# Minibinder mutations against a Ciona LCCL domain-containing protein

The target was an LCCL domain-containing protein from Ciona intestinalis.

Target sequence (possibly a single domain): MASILAIQKLVDQIKLQLQPVVRVDCVTQDKNIWAGKYLALCPANCNNLTIASLKLWGFLVYTGDSRICQAAIHSGNLNATGGLVKIEKTTGVQKYFGITRNGLTSRSSTFYPSSFQVKPAV

Starting minibinder: SEEERRRRVREEYRRKFERLKREGKASLRTVKALIAELAEELNPGAASAGRDDPDGAAGDYTEEDVALMIEMQNSLQ

Every structure described here, and every gain, loss or neutral effect, was estimated by computation rather than measured.

## Helix 2 and the binder loop

The first mutant combined E40→Q in helix 2 with A57→G in the loop. Predicted affinity was about the same, so the starting design remained the incumbent. E40 had only brushed target K95, while A57 had made a backbone hydrogen bond with target S108; neither replacement held a contact. The binder shifted, with K32, I35 and A39 leaving the target as E63 met target F59 and formed a salt bridge with target R101. These changes may have offset each other.

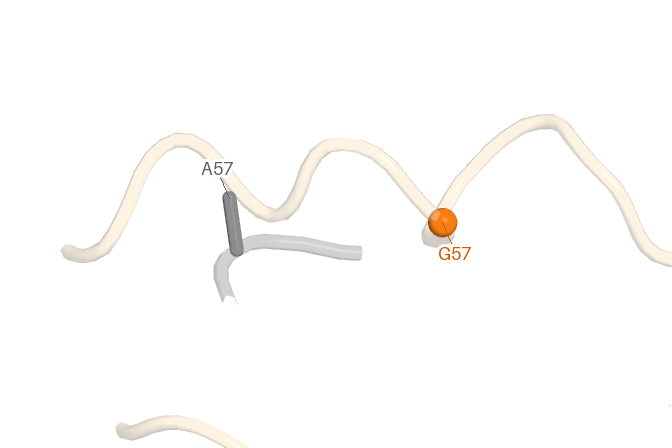
A57→G, with the old binder overlaid on the new pose, the old residue gray and the new one orange; target residues, blue in other close-ups, are too distant to appear. Dashes in these pictures mark polar contacts in a single prediction; the text goes by what most predictions agree on, which may be fewer bonds.

L28→I with E40→D, both in helix 2, had a neutral predicted effect and was not kept. Isoleucine lost the packing that L28 had made against target T90, while aspartate grazed target K95 much as glutamate had. The L28 contact appeared to contribute little.

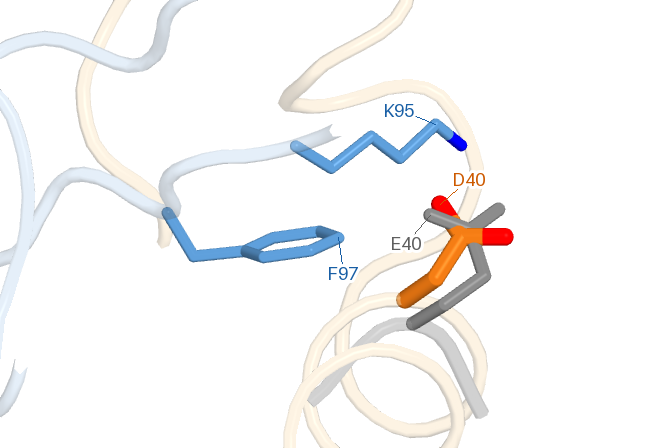
E40→D beside target K95 and F97.

The loop mutant R51→N with A58→S was predicted to bind worse. R51 had lain against target W57, S109 and Y112, hydrogen-bonded to W57, T63 and S109, and formed a salt bridge with target D65. A58 had rested on target I99. The mutant could not be placed reliably, and a plausible cause was that asparagine lacks arginine's reach and positive charge.

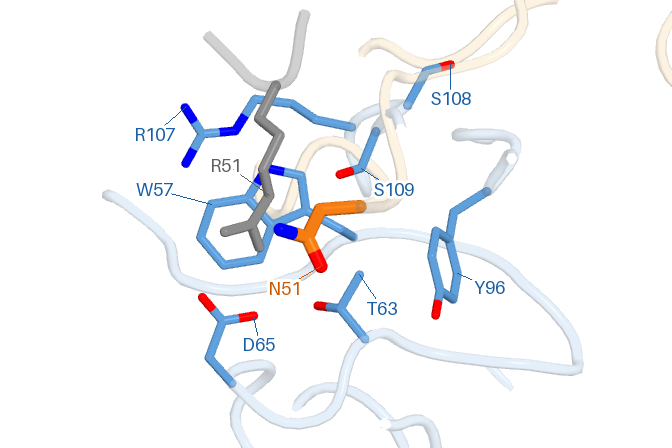
R51→N overlaid on the earlier pose, near target W57, T63, D65 and S109.

Predicted affinity was also lower for R51→S with G56→D, and the pose was again uncertain. Serine is too short to reproduce the arginine's network. However, G56 had skimmed target R107 and S108, and replacing a flexible glycine could also have disturbed the loop.

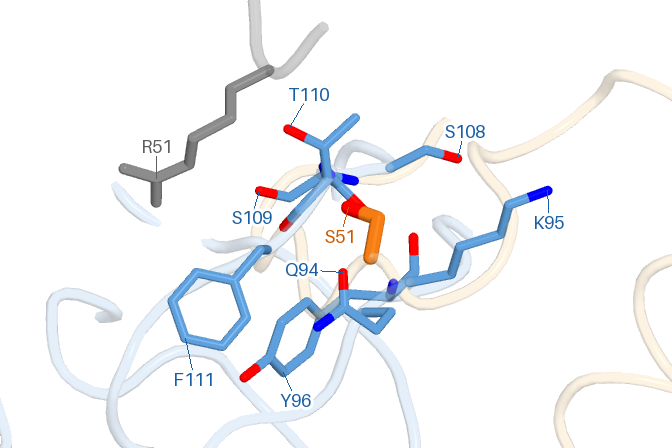
R51→S overlaid on the earlier pose, near target K95, Y96, S108 and S109.

## Helix 3 near target L60 and Q117

With Q73→H and N74→D, the modelled interaction became much stronger, and this mutant became the incumbent. Q73 had packed against target L60. Histidine kept that contact and added both packing and a hydrogen bond with target Q117, as its flat ring and polar nitrogens allow. Binder L28 also reached Q117, while I35 left L60. Position 74 had no lasting contact before or after, so H73 was the likelier contributor, although the two were not tested separately.

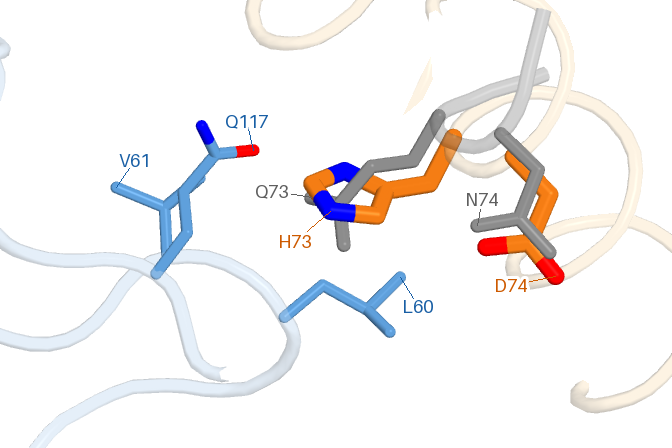
Q73→H and N74→D with target L60, V61 and Q117.

M69→F with H73→Y had a negative predicted effect and was discarded. Phenylalanine sat against target F97 as methionine had. Tyrosine kept the packing with target L60 and the hydrogen bond to target Q117, and added a bond to the L60 backbone, but no longer packed against Q117. Binder Q77 also lost target K119. The bulkier rings may have seated the helix less well.

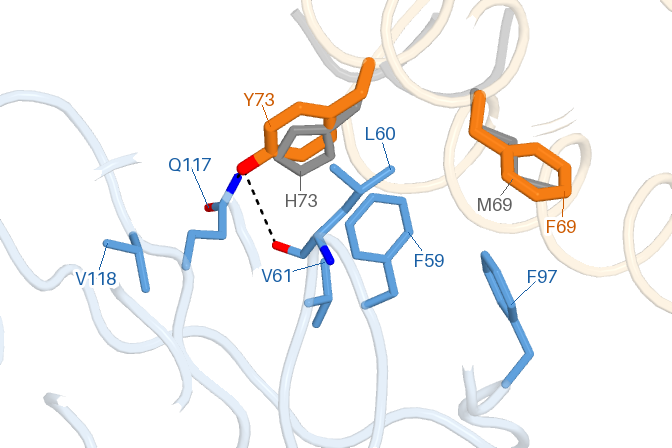
M69→F and H73→Y among target F59, L60, F97 and Q117.

## The loop and its flanking helices

The mutant carrying A47→L and R51→N was predicted to bind far worse. No dependable pose emerged. A47 had made only glancing contact with target K95 and S108, so loss of the arginine's network was the readier explanation, though a bulky leucine in the loop may have added to it.

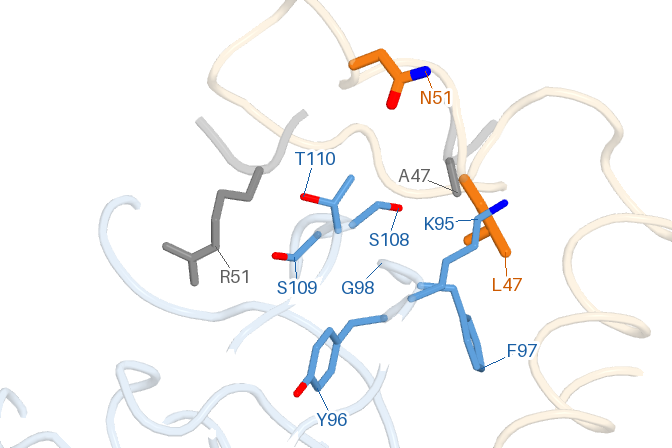
A47→L and R51→N overlaid on the earlier pose, near target K95, F97, S108 and S109.

P54→H in the loop and V66→N in helix 3 gave much lower predicted affinity and no trustworthy placement. P54 had lightly touched target R107, and V66 had nestled against target F59 and R101. A polar amide probably suited that surface less well than valine, and removing proline may have loosened the loop.

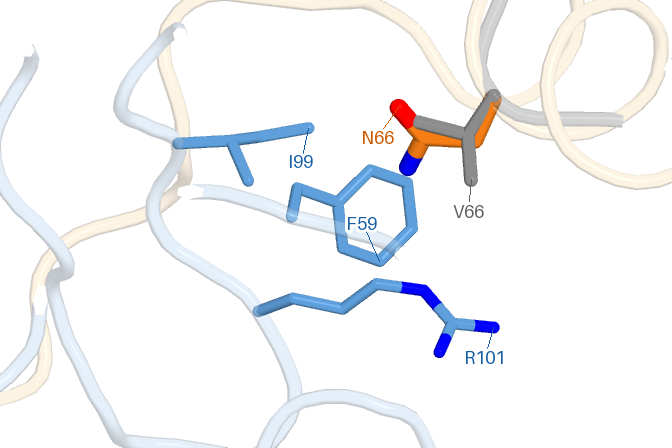
V66→N overlaid on the earlier pose, beside target F59, I99 and R101.

For R51→K with D52→L, the modelled interaction got weaker. Lysine preserved the positive charge but held none of the arginine's contacts, and leucine lost the faint contact of D52 with target W57 and R107. Charge alone did not keep position 51 engaged here, possibly because changing its neighbor altered the loop's shape.

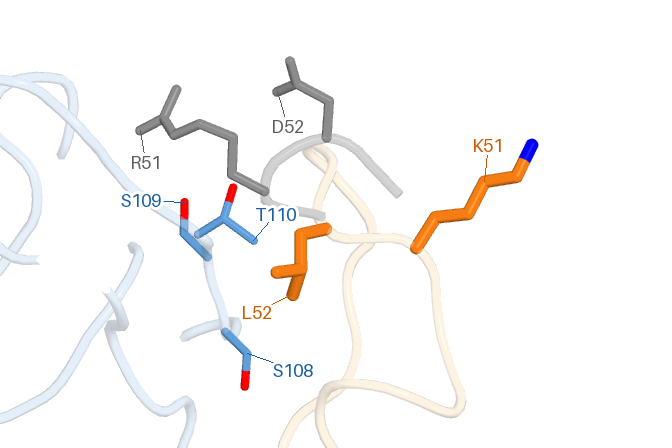
R51→K and D52→L near target S108, S109 and T110, with the old binder overlaid on the new pose.

Pairing A39→M in helix 2 with R51→Q had a strongly negative predicted effect, and the incumbent stood. A39 had fitted against target F97, but the mutant's pose was too uncertain to assign new contacts. Neutral glutamine cannot form the salt bridge with target D65, and methionine may also have been harder to accommodate.

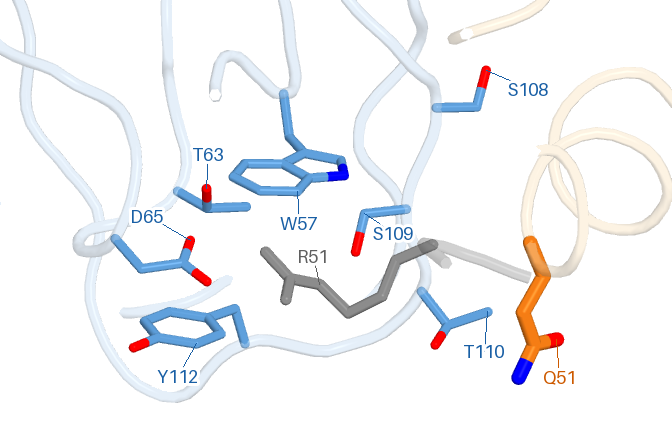
R51→Q with target W57, T63, D65 and Y112.

## Helix 2 along target T90 to F97

K32→Y in helix 2 with E63→D in helix 3 gave far higher predicted affinity, and both mutations were carried forward. K32 had lain against target V61 and V93 and hydrogen-bonded to the backbone of target F59. Tyrosine kept that packing, added target F97, and bonded to the backbone of target K95 instead. Binder I35 also regained target L60. An aromatic ring tipped with a hydroxyl seemed well matched to this nonpolar patch edged by exposed backbone. Position 63 held no stable contact in either design, though its contribution was not isolated.

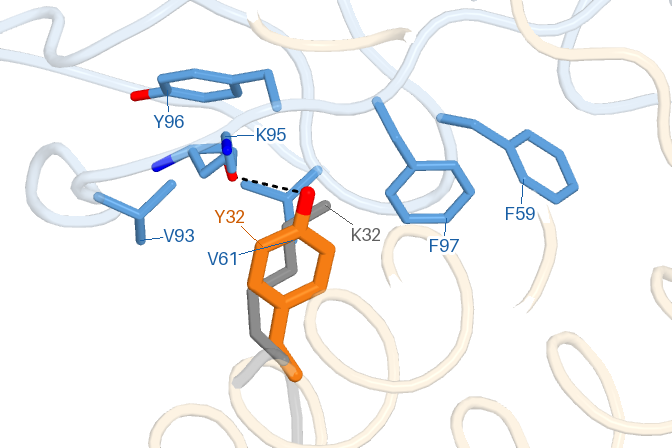
K32→Y among target V61, V93, K95 and F97.

L28→A with R29→Q left predicted affinity essentially unchanged and was not adopted. Alanine gave up leucine's packing with target T90 and Q117, and glutamine lost a marginal contact with target T91. As with the earlier isoleucine, the contacts of position 28 appeared dispensable.

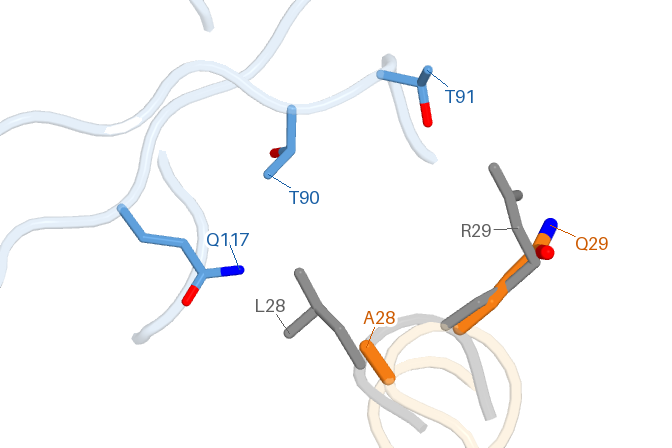
L28→A and R29→Q beside target T90, T91 and Q117.

## The loop along target T105 to Y112

The predicted effect of E40→N with A58→H was neutral, leaving the incumbent in place. Position 40 still only grazed target K95. Histidine exchanged alanine's contact with target I99 for contacts with target G98 and T105, apparently an even trade.

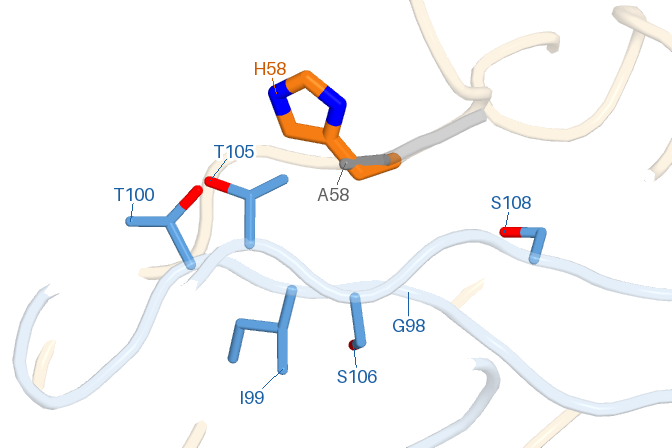
A58→H near target G98, I99 and T105.

A39→L with R51→N made the modelled interaction much weaker. Leucine still met target F97, but asparagine held only a backbone hydrogen bond with target S109. Packing around target F97 was also rearranged: binder Y32, I35 and M69 left it, A36 and A47 moved in, and M69 turned to target F59. Both the lost arginine network and crowding by leucine could have contributed.

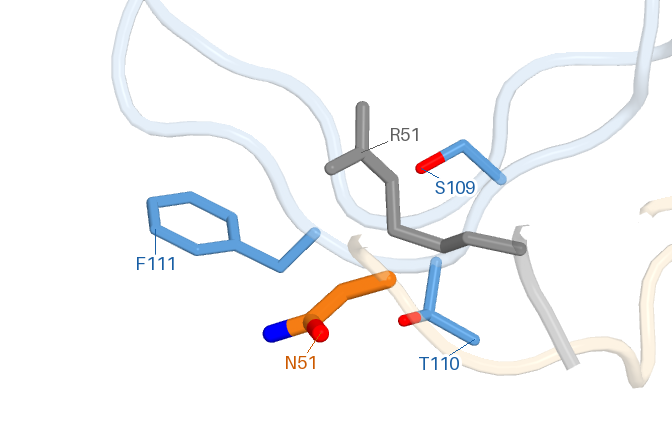
R51→N near target S109, T110 and F111, with the old binder overlaid on the new pose.

The mutant with R51→K and A57→E was predicted to bind about as well as the incumbent, which was retained. This time lysine kept the contacts with target W57 and Y112 and the salt bridge with target D65, though not those with T63 and S109. E57 lost alanine's packing against target R107, but kept the backbone bond with target S108 and gained further bonding to it. Lysine could apparently stand in for arginine when the surrounding loop let it reach the same site.

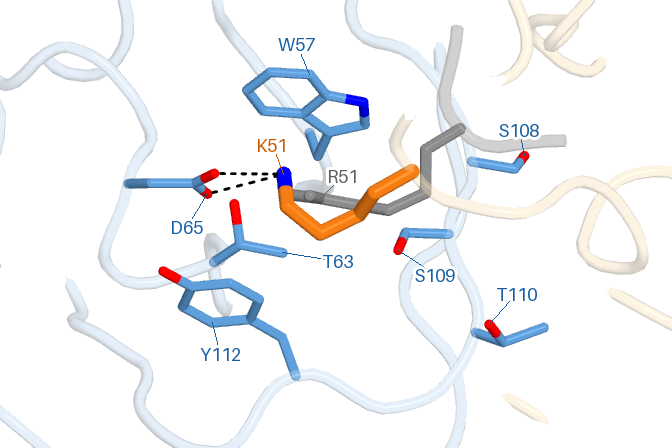
R51→K with target W57, T63, D65 and Y112.

## Around target F59 and F97

A47→S in the loop with M69→R in helix 3 lowered predicted affinity. Serine gained a backbone hydrogen bond with target K95, and arginine bonded to the backbone of target F97 in place of methionine's packing. Binder Y32 lost target F97, I35 lost target L60, and L28 moved from target Q117 to V93, although A36 and A46 gained F97. The new contacts seemingly did not repay the lost nonpolar packing.

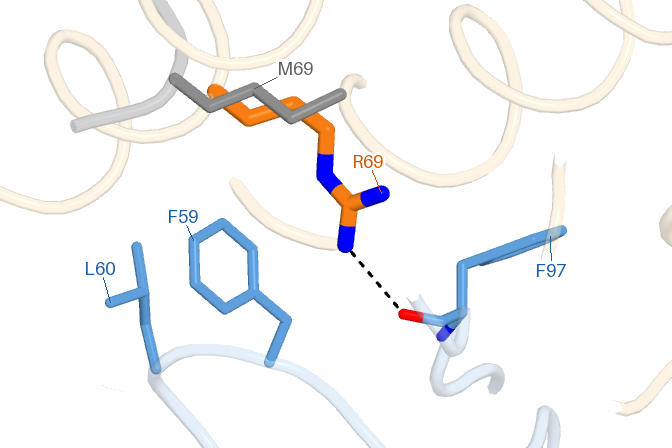
M69→R beside target F59, L60 and F97.

Y61→L in the loop with V66→T in helix 3 was predicted to bind worse. Leucine kept tyrosine's contact with target I99 but not with target F97. Threonine lost valine's packing against target F59 and R101 and only skimmed I99. New backbone bonds from binder G56 and A58 to target S108 and G98 apparently did not compensate. As with asparagine, a polar residue at position 66 may have been a poor match.

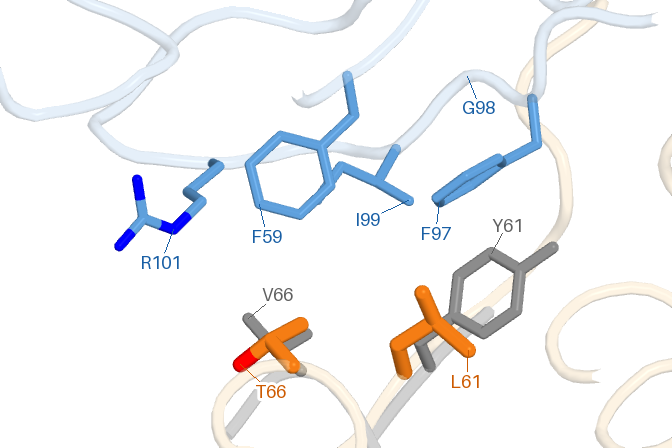
Y61→L and V66→T among target F59, F97, I99 and R101.

E12→R in helix 1 with A36→V in helix 2 had a positive predicted effect, making this mutant the incumbent. A36 had scarcely reached target K95 and F97, whereas valine packed against both, probably filling a small gap. Position 12 made no persistent contact in either form, but an effect of its charge reversal could not be excluded.

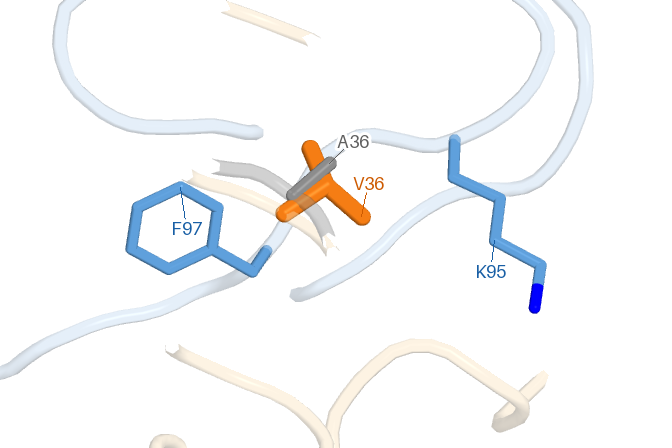
A36→V beside target K95 and F97.

## The whole interface

That mutant was the best design overall and was predicted to bind far better than the start, with a confidently modelled interface. It carried E12→R, K32→Y, A36→V, E63→D, Q73→H and N74→D.

Final sequence: SEEERRRRVRERYRRKFERLKREGKASLRTVYALIVELAEELNPGAASAGRDDPDGAAGDYTDEDVALMIEMHDSLQ

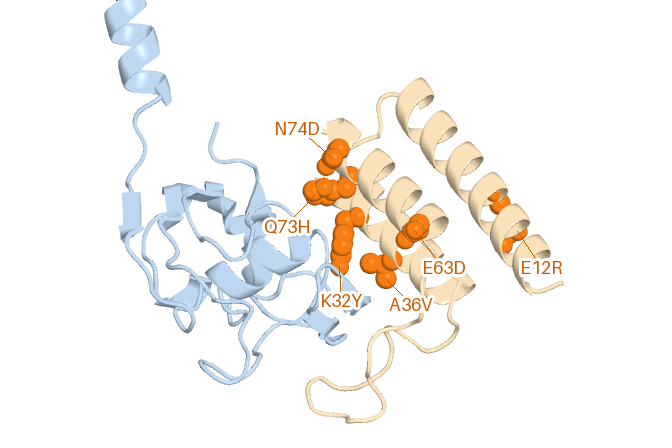
The final complex, with the target pale blue, the binder pale orange and side chains that differ from the start shown as orange spheres.

The predictions favored a long, positively charged side chain at binder position 51, lying against target W57 and Y112 and pairing with target D65. Arginine did this consistently, and lysine in only one of two settings. Every mutant with asparagine, serine or glutamine there had lower predicted affinity, although each carried a second mutation.

They also favored nonpolar cover over target F59, L60, V61, V93, F97 and I99. On the binder, this meant tyrosine at 32, valine at 36 and the retained I35, A39, Y61, V66, M69 and I70. At position 73, histidine combined packing and hydrogen bonding with target Q117. Y32, V36 and H73 each arrived with a partner mutation that lacked steady target contact, so their roles remained inferences.

Binder positions 28, 29, 40 and 57 tolerated the substitutions tried, without predicted gain. The predictions argued against removing the charge at 51, placing polar residues at 66, putting arginine at 69, or enlarging 69 and 73 together. Extra hydrogen bonds did not raise predicted affinity when they came at the cost of packing against the target's two phenylalanines, F59 and F97.